# Fitting a minibinder to a DUF2237 protein

The surface this binder covers on its target, a DUF2237 domain-containing protein, consists mostly of loops, where charged side chains mingle with hydrophobic ones and exposed backbone. The binder is a helical miniprotein of 75 residues.

Target sequence: MNSHEKNVLNEKLETCSLQPLTGFNRNGDCRISAADRGRHGVCAQVTRAFLEFTRRRGNDLYTPDRLGGFPGLKPGDRWCLCEDRWQEAFDHGVAPPVIMAATHARVLDRIPLARIETHALATPTDG

Starting binder: SGKRGALRRARRAFRAFRAGRMSQRRLIKRLVREGERVDDPRVKELLYWIASAVADRHNPEYRRAFEELEEAVAQ

Co-folded model of the target and the binder:
Amino acid sequence: MNSHEKNVLNEKLETCSLQPLTGFNRNGDCRISAADRGRHGVCAQVTRAFLEFTRRRGNDLYTPDRLGGFPGLKPGDRWCLCEDRWQEAFDHGVAPPVIMAATHARVLDRIPLARIETHALATPTDG
Amino acid sequence: SGKRGALRRARRAFRAFRAGRMSQRRLIKRLVREGERVDDPRVKELLYWIASAVADRHNPEYRRAFEELEEAVAQ
């Protein structure tokens, strides 16, 4: 029987992003393992405001690091955020939208579902 | 059991990463594997802390964690 990671909707965890390649293990998924002390389970669509804010708070996701192979994020990119960094942004009114289907269920150990839902990325309305 | 070896390999991998010879992904994977293999729980925790700090690009944090790791291995 295959092991399945679950999202905050209690469904199969979807890929957050392969381009840019995200995830604690850099495999595209926002999985939380025992080794992941930052608990990078929140798949967020980063915004300019979030990138500027989190950079000022010591989390520079904007600046490329060619030597480290980090391309730098642009607004609209999806990234597996450390849950504390998402919460920090929330407390300051700049939390980026969350892709619920790609956000790991274990995030709910520390962040209430209702809080995450206030920032759920809207699905396109089809009428 | 080889906590001195784990420290040497972690530092070598980190230096390679800083020099652009090792990707961030490979560094994180190496640090996690070193943490899984070492028996000393303090050394294990510190290796995981470094991996997480690398994933977040928290330069001051992983520098401090390496200092603590060196101290723990030297005990």

All structures and binding effects here are computed predictions, not measurements. Each variant is compared with the parent, the best design so far. Mutations are always in the binder, and target residues are labelled as such.

## Gly20Met

Gly20, in a loop, only grazes target Leu67. With methionine there, the variant ranks about level, and the parent stays. Met20 rests against that leucine, but the added contact seems to count for little alone.

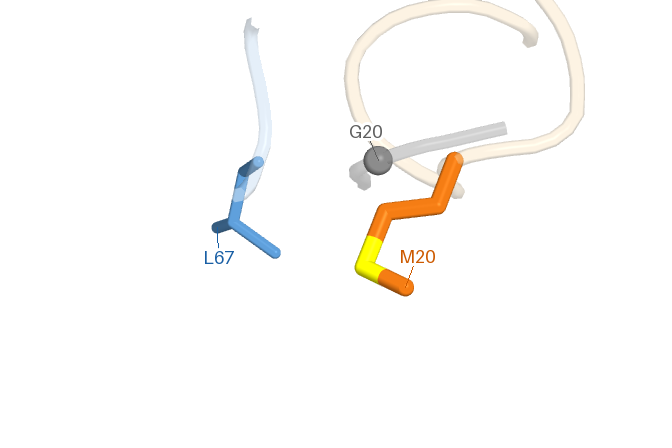
Gly20Met beside target Leu67, with the old side chain gray, the new one orange and target residues blue. In every panel, a dashed line is a polar contact in that particular model; the discussion ignores those that don't recur across predictions.

## Gly20Met and Asn59Arg

The same mutation is paired with a change at Asn59, a helix 4 residue with no stable target contact. The pair ranks higher and becomes the parent. Met20 lies against target Arg66 and Leu67, while binder Arg59 and Arg57 both form salt bridges to target Asp65. Since methionine alone made no difference, the arginine probably drives the gain.

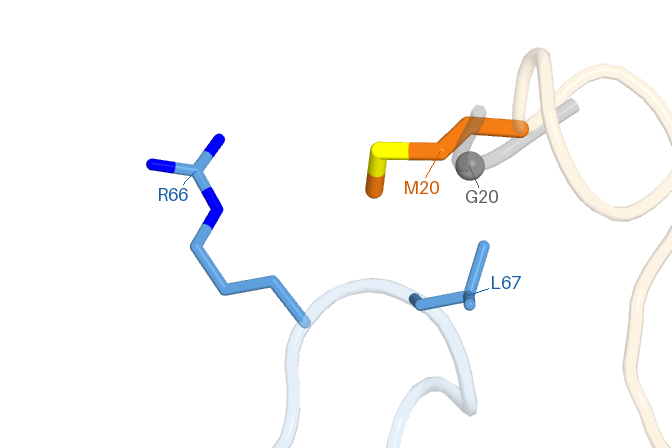
Gly20Met with target Arg66 and Leu67.

## His58Asp

Loop residue His58 hydrogen-bonds to the backbone of target Gly58. Aspartate leaves the ranking essentially unchanged and is not kept. It finds no steady partner, and binder Arg57 loses its salt bridge, so neither lost contact appears essential here.

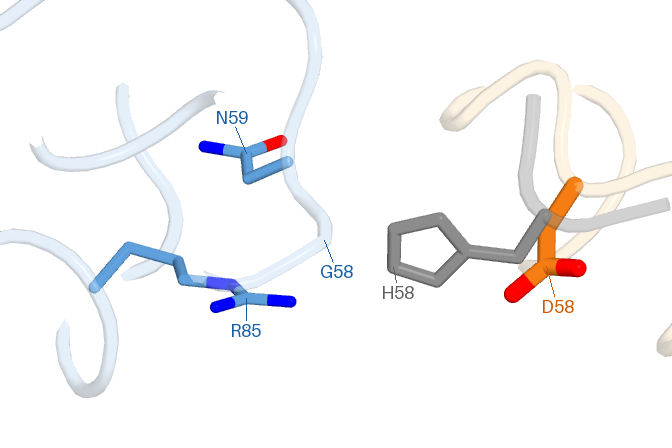
His58Asp near target Gly58, Asn59 and Arg85.

## Ser52Asp and Ala55Tyr

In helix 3, Ser52 hydrogen-bonds to the backbone of target Ala35 and Arg37, while Ala55 touches target Phe24 and bonds through its backbone to target Arg26. This variant ranks lower. Asp52 bonds to target Gly38 but sits near the like charge of target Asp36. Tyr55 spreads over several target residues, while binder Val32 loses contact with target Phe24. Either repulsion or crowding could be responsible.

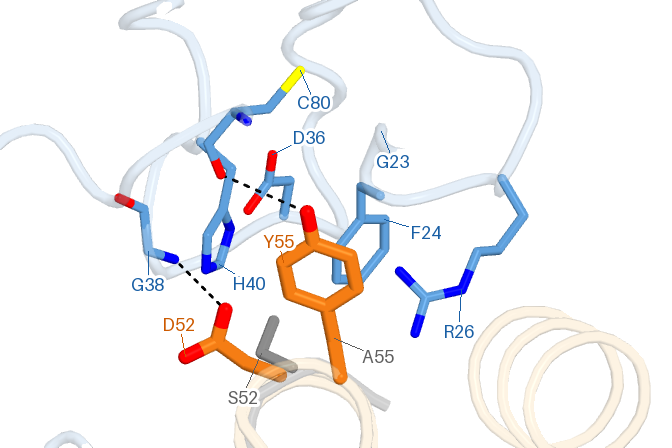
Ser52Asp and Ala55Tyr among target Phe24, Arg26, Asp36, Gly38 and His40.

## Ile28Val and Asp56Pro

Ile28 in helix 2 leans on target Phe24, and Asp56 in helix 3 hydrogen-bonds to target His40. The result ranks far lower, with no reliably predicted complex. Proline may distort the end of the helix, and the shorter valine may cover the aromatic ring less well.

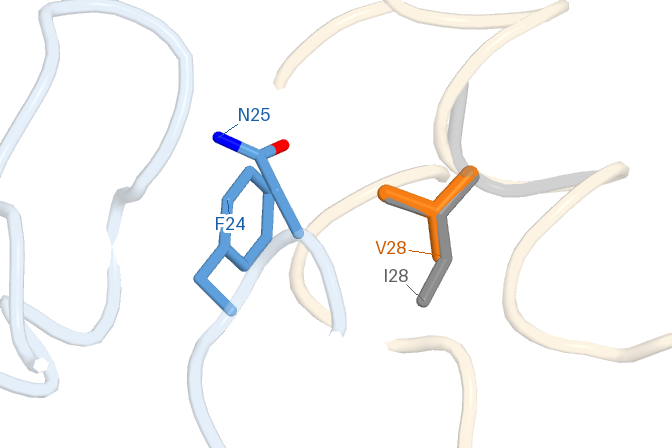
Ile28Val overlaid on the parent's pose, near target Phe24 and Asn25.

## Gln24Asp

Gln24, in helix 2, hydrogen-bonds to target Arg26 and touches target Gly68. Aspartate ranks higher and is carried forward. The hydrogen bond becomes a salt bridge, and binder Arg59 gains contact with target Leu67. A negative charge facing arginine plausibly explains the gain in this parent.

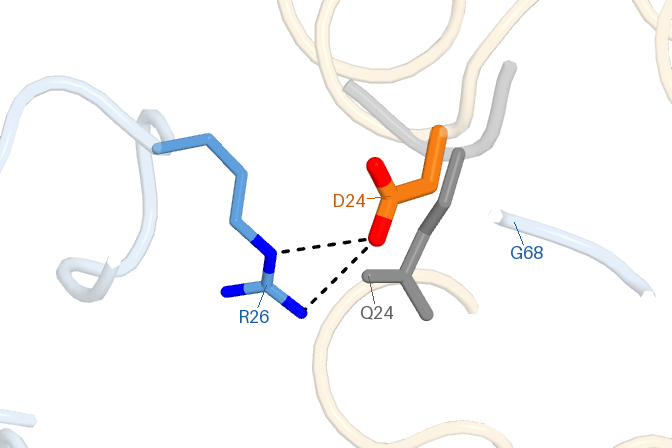
Gln24Asp with target Arg26 and Gly68.

## Asp24Glu and Arg25Tyr

Both helix 2 residues meet target Arg26, Asp24 by charge pairing and Arg25 by packing. Mutating them together sends the design far lower. Yet Glu24 keeps the salt bridge and Tyr25 keeps the packing. Binder Arg59 leaves target Leu67, but the contacts do not explain so large a drop.

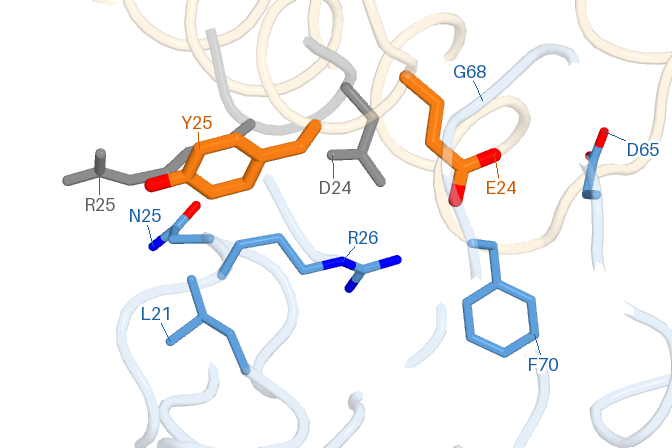
Asp24Glu and Arg25Tyr around target Arg26, Gly68 and Phe70.

## Ser52Pro and Tyr62Ser

Ser52 bonds to the target backbone at Ala35 and Arg37, while Tyr62 in helix 4 just brushes target Leu67. The variant ranks far lower and cannot be placed with confidence. A proline inside helix 3 is the likelier culprit, since it removes a hydroxyl and interrupts helical hydrogen bonding, though losing the tyrosine may also matter.

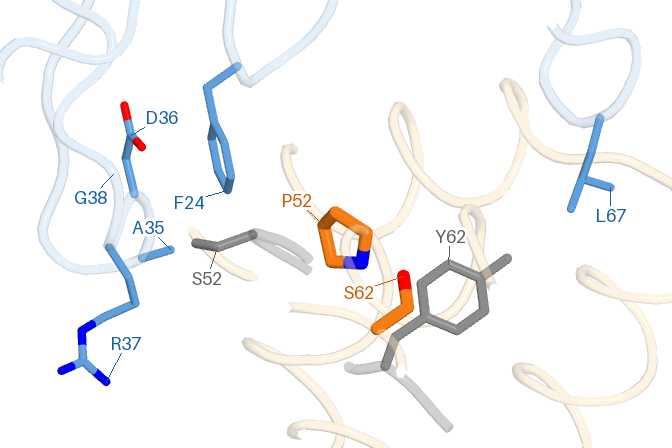
Ser52Pro and Tyr62Ser overlaid on the parent's pose, with target Ala35, Arg37 and Leu67.

## Met20Gly and Tyr48Phe

Met20 contacts target Arg66 and Leu67, and Tyr48 in helix 3 covers target Ala34 and Ala35. This combination ranks lower. Phe48 settles against target Ala35 and Arg37, but Gly20 hardly reaches target Leu67, and binder Phe17 loses that leucine too. Thinner hydrophobic cover there may be the cost.

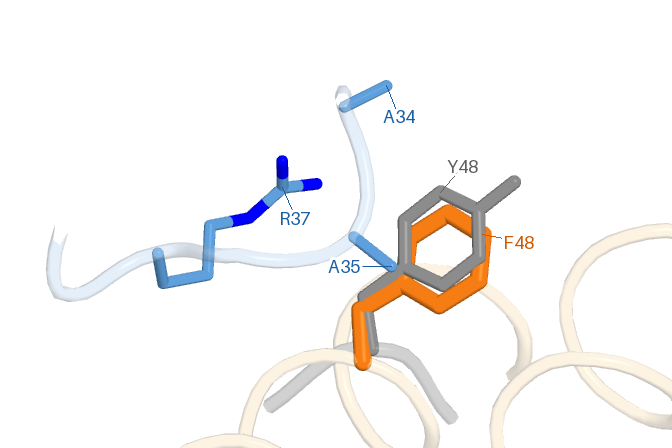
Tyr48Phe beside target Ala34, Ala35 and Arg37.

## Asp24Gln and Ser52Asp

Asp24 pairs with target Arg26, and Ser52 still bonds to target Ala35 and Arg37. The double mutant ranks higher and takes over as parent. Gln24 returns to a hydrogen bond, Asp52 bonds to the backbone of target Gly38, and binder Arg25 gains a bond to target Asn27. The contacts offer no clear explanation, since a salt bridge is lost and Asp52 lies near target Asp36. That like charge is evidently tolerable here.

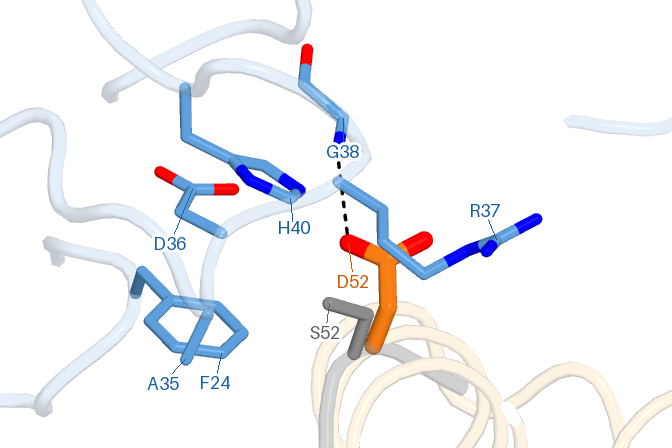
Ser52Asp with target Ala35, Asp36, Arg37 and Gly38.

## Gln24Asp and His58Asp

Gln24 hydrogen-bonds to target Arg26, while His58 now has no lasting partner. With both changed to aspartate, the design ranks lower. Asp24 pairs with target Arg26, and binder Asp58 and Asp56 both pair with target Arg85. However, binder Phe17, Arg25 and Arg57 each lose a contact, which may outweigh the new salt bridges.

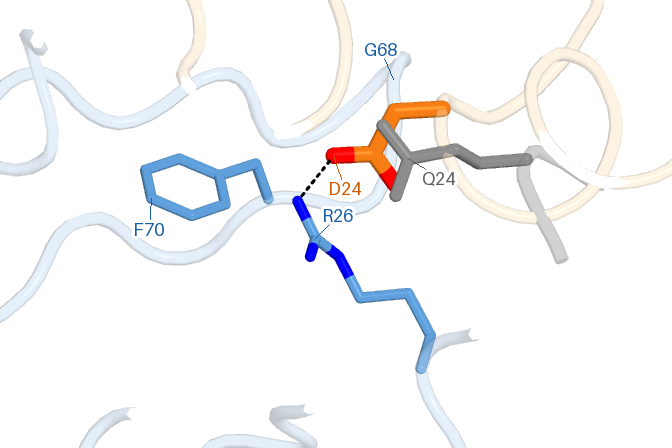
Gln24Asp near target Arg26, Gly68 and Phe70.

## Gln24Asp, His58Asp and Ala65Leu

The same two mutations are joined by one at Ala65, a helix 4 residue that makes no steady contact with the target. This trio ranks higher and is the new parent. Asp24 and Asp58 again pair with target Arg26 and Arg85 respectively, and binder Ala51 gains contact with target Phe24.

Only Leu65 separates this variant from the previous one, yet it has no stable target contact either. Its effect is presumably indirect, perhaps through better packing within the binder.

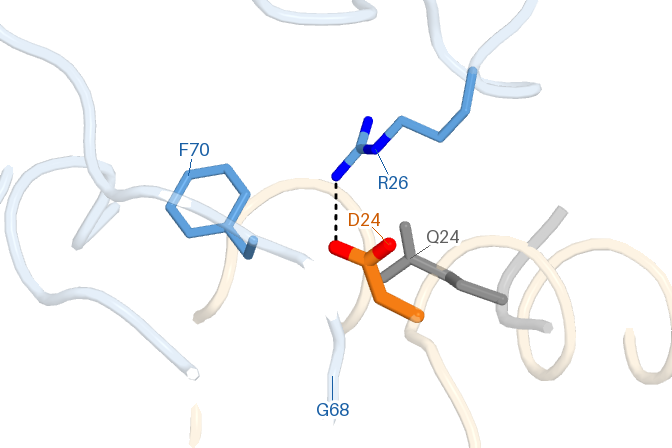
Gln24Asp in the triple mutant, with target Arg26, Gly68 and Phe70.

## Met20Tyr, Arg25Tyr and Ile28Met

The three original residues rest on target Leu67, Arg26 and Phe24, in that order. Their replacement ranks far lower, leaving no trustworthy binding pose. Two bulky rings and the loss of a branched side chain may spoil the fit, but the effects cannot be separated.

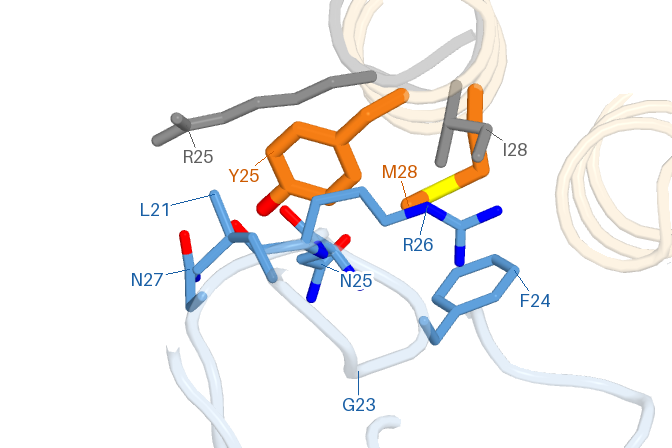
Arg25Tyr and Ile28Met overlaid on the parent's pose, near target Phe24, Arg26 and Asn27.

## Asp24Trp and Val32Ile

Asp24 holds the salt bridge to target Arg26, and Val32, further along helix 2, touches target Phe24 and Ala35. The variant falls far lower, and its position on the target is uncertain. Tryptophan removes the charge and adds considerable bulk, a likely problem, although isoleucine could also crowd its neighbors.

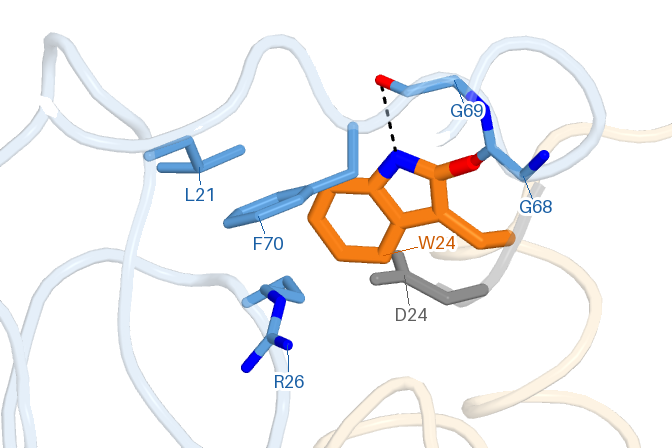
Asp24Trp with target Leu21, Arg26, Gly68 and Phe70.

## Met20Val and Ile28Trp

Met20 and Ile28 make hydrophobic contacts with target Leu67 and Phe24 respectively. This pair also ranks far lower, with no dependable model of the complex. Tryptophan may be too large for the space beside the phenylalanine, and valine lacks methionine's reach.

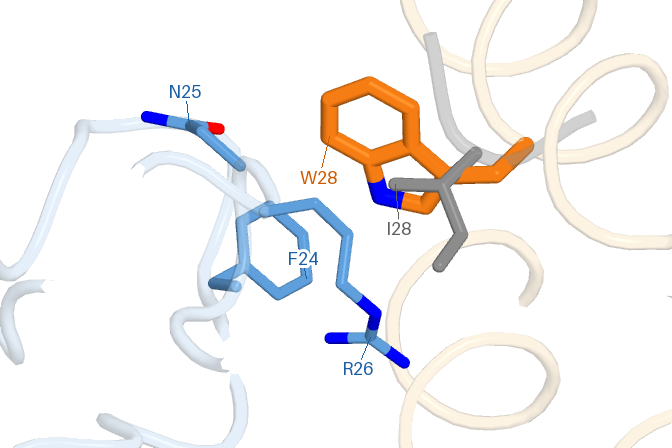
Ile28Trp beside target Phe24, Asn25 and Arg26.

## Tyr48Phe and Asp52Ser

Tyr48 lies on target Ala35 and Arg37, and Asp52 bonds to the backbone of target Gly38, close to target Asp36. The variant ranks higher, and both mutations are kept. Phe48 preserves the packing, and Ser52 preserves the hydrogen bond without a negative charge. Relief of repulsion is plausible, but Asp52 earlier appeared in a higher-ranking pair and Phe48 in a lower-ranking one, so neither change earns sole credit.

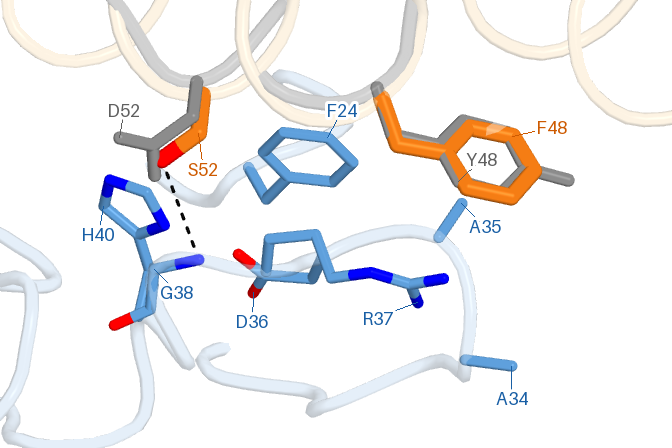
Asp52Ser and Tyr48Phe with target Ala35, Asp36, Arg37 and Gly38.

## Ala51Ile and Asp58Glu

Ala51 in helix 3 sits against target Phe24, while Asp58 touches target Gly58 and pairs with target Arg85. Enlarging both gives a design that ranks far lower and has no convincing placement. Isoleucine may not fit where a methyl group did, and glutamate may carry its charge too far.

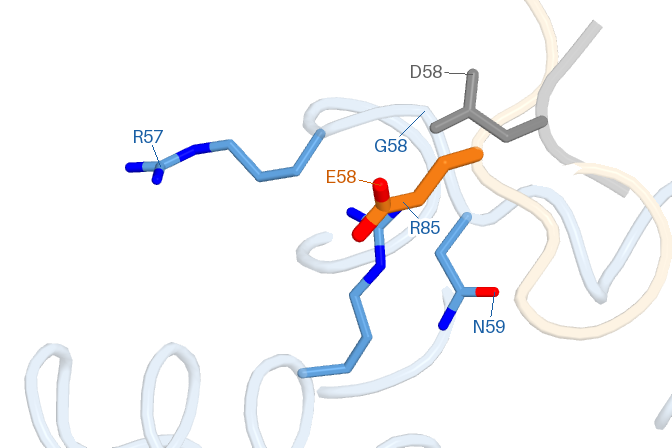
Asp58Glu overlaid on the parent's pose, near target Gly58 and Arg85.

## Arg25Asp, Glu45Lys and Asp58Glu

Arg25 lies along target Arg26, while Glu45 in helix 3 and Asp58 form salt bridges with target Arg37 and Arg85 respectively. The ranking is far lower, and no binding mode is predicted with confidence. Lysine would face a positively charged arginine, an obvious suspect, though the other mutations may contribute.

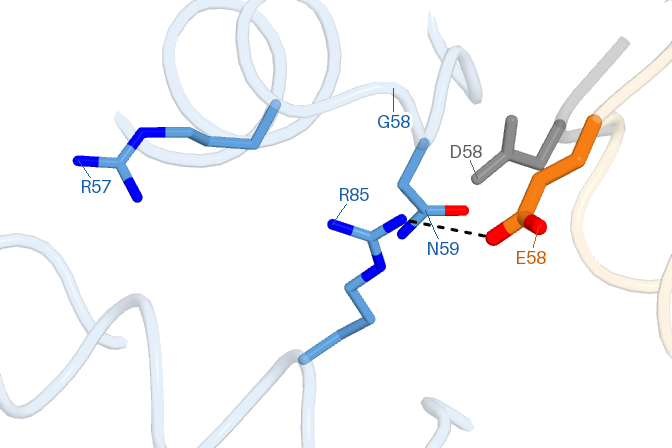
Asp58Glu with target Arg57, Gly58, Asn59 and Arg85.

## The best design and what this target wants

The variant that introduces Tyr48Phe and Asp52Ser is the best overall and ranks far higher than the start, with a confidently predicted interface. Relative to the start, it carries Gly20Met, Gln24Asp, Tyr48Phe, His58Asp, Asn59Arg and Ala65Leu.

Final binder: SGKRGALRRARRAFRAFRAMRMSDRRLIKRLVREGERVDDPRVKELLFWIASAVADRDRPEYRRLFEELEEAVAQ

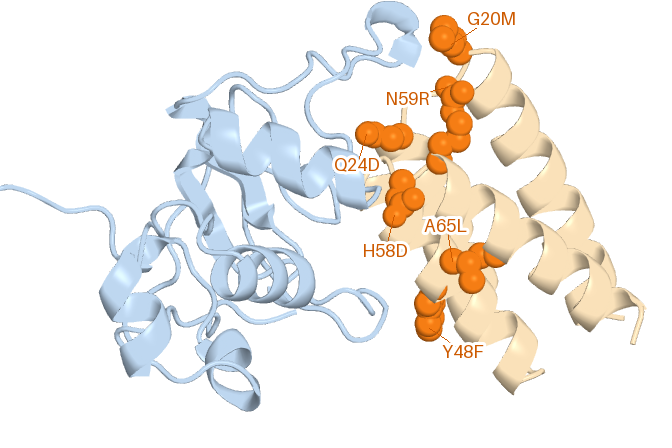
The whole final complex, with the target pale blue, the binder pale orange and side chains that differ from the start as orange spheres.

The predictions favor compact hydrophobic side chains around target Phe24, supplied by binder Ile28, Val32, Ala51 and Ala55. Aromatic rings at binder positions 48 and 49 lie against target Arg37, Met20 covers target Leu67, and a small hydrogen-bonding residue at 52 meets the target backbone.

Around this center, the favored design matches the target's charges. Binder Asp24 faces target Arg26, Glu45 faces target Arg37, Asp56 and Asp58 face target Arg85, and binder Arg57 faces target Asp65. Extra salt bridges do not guarantee stronger predicted binding, however: adding the aspartates at 24 and 58 together ranks higher only alongside Leu65.

The changes to avoid are prolines in helix 3, resized side chains around target Phe24, tryptophan at 24, tyrosine at 25 and a positive charge at 45. Each appears only in combination with other mutations, so these are cautions drawn from the predictions, with no individual penalty established.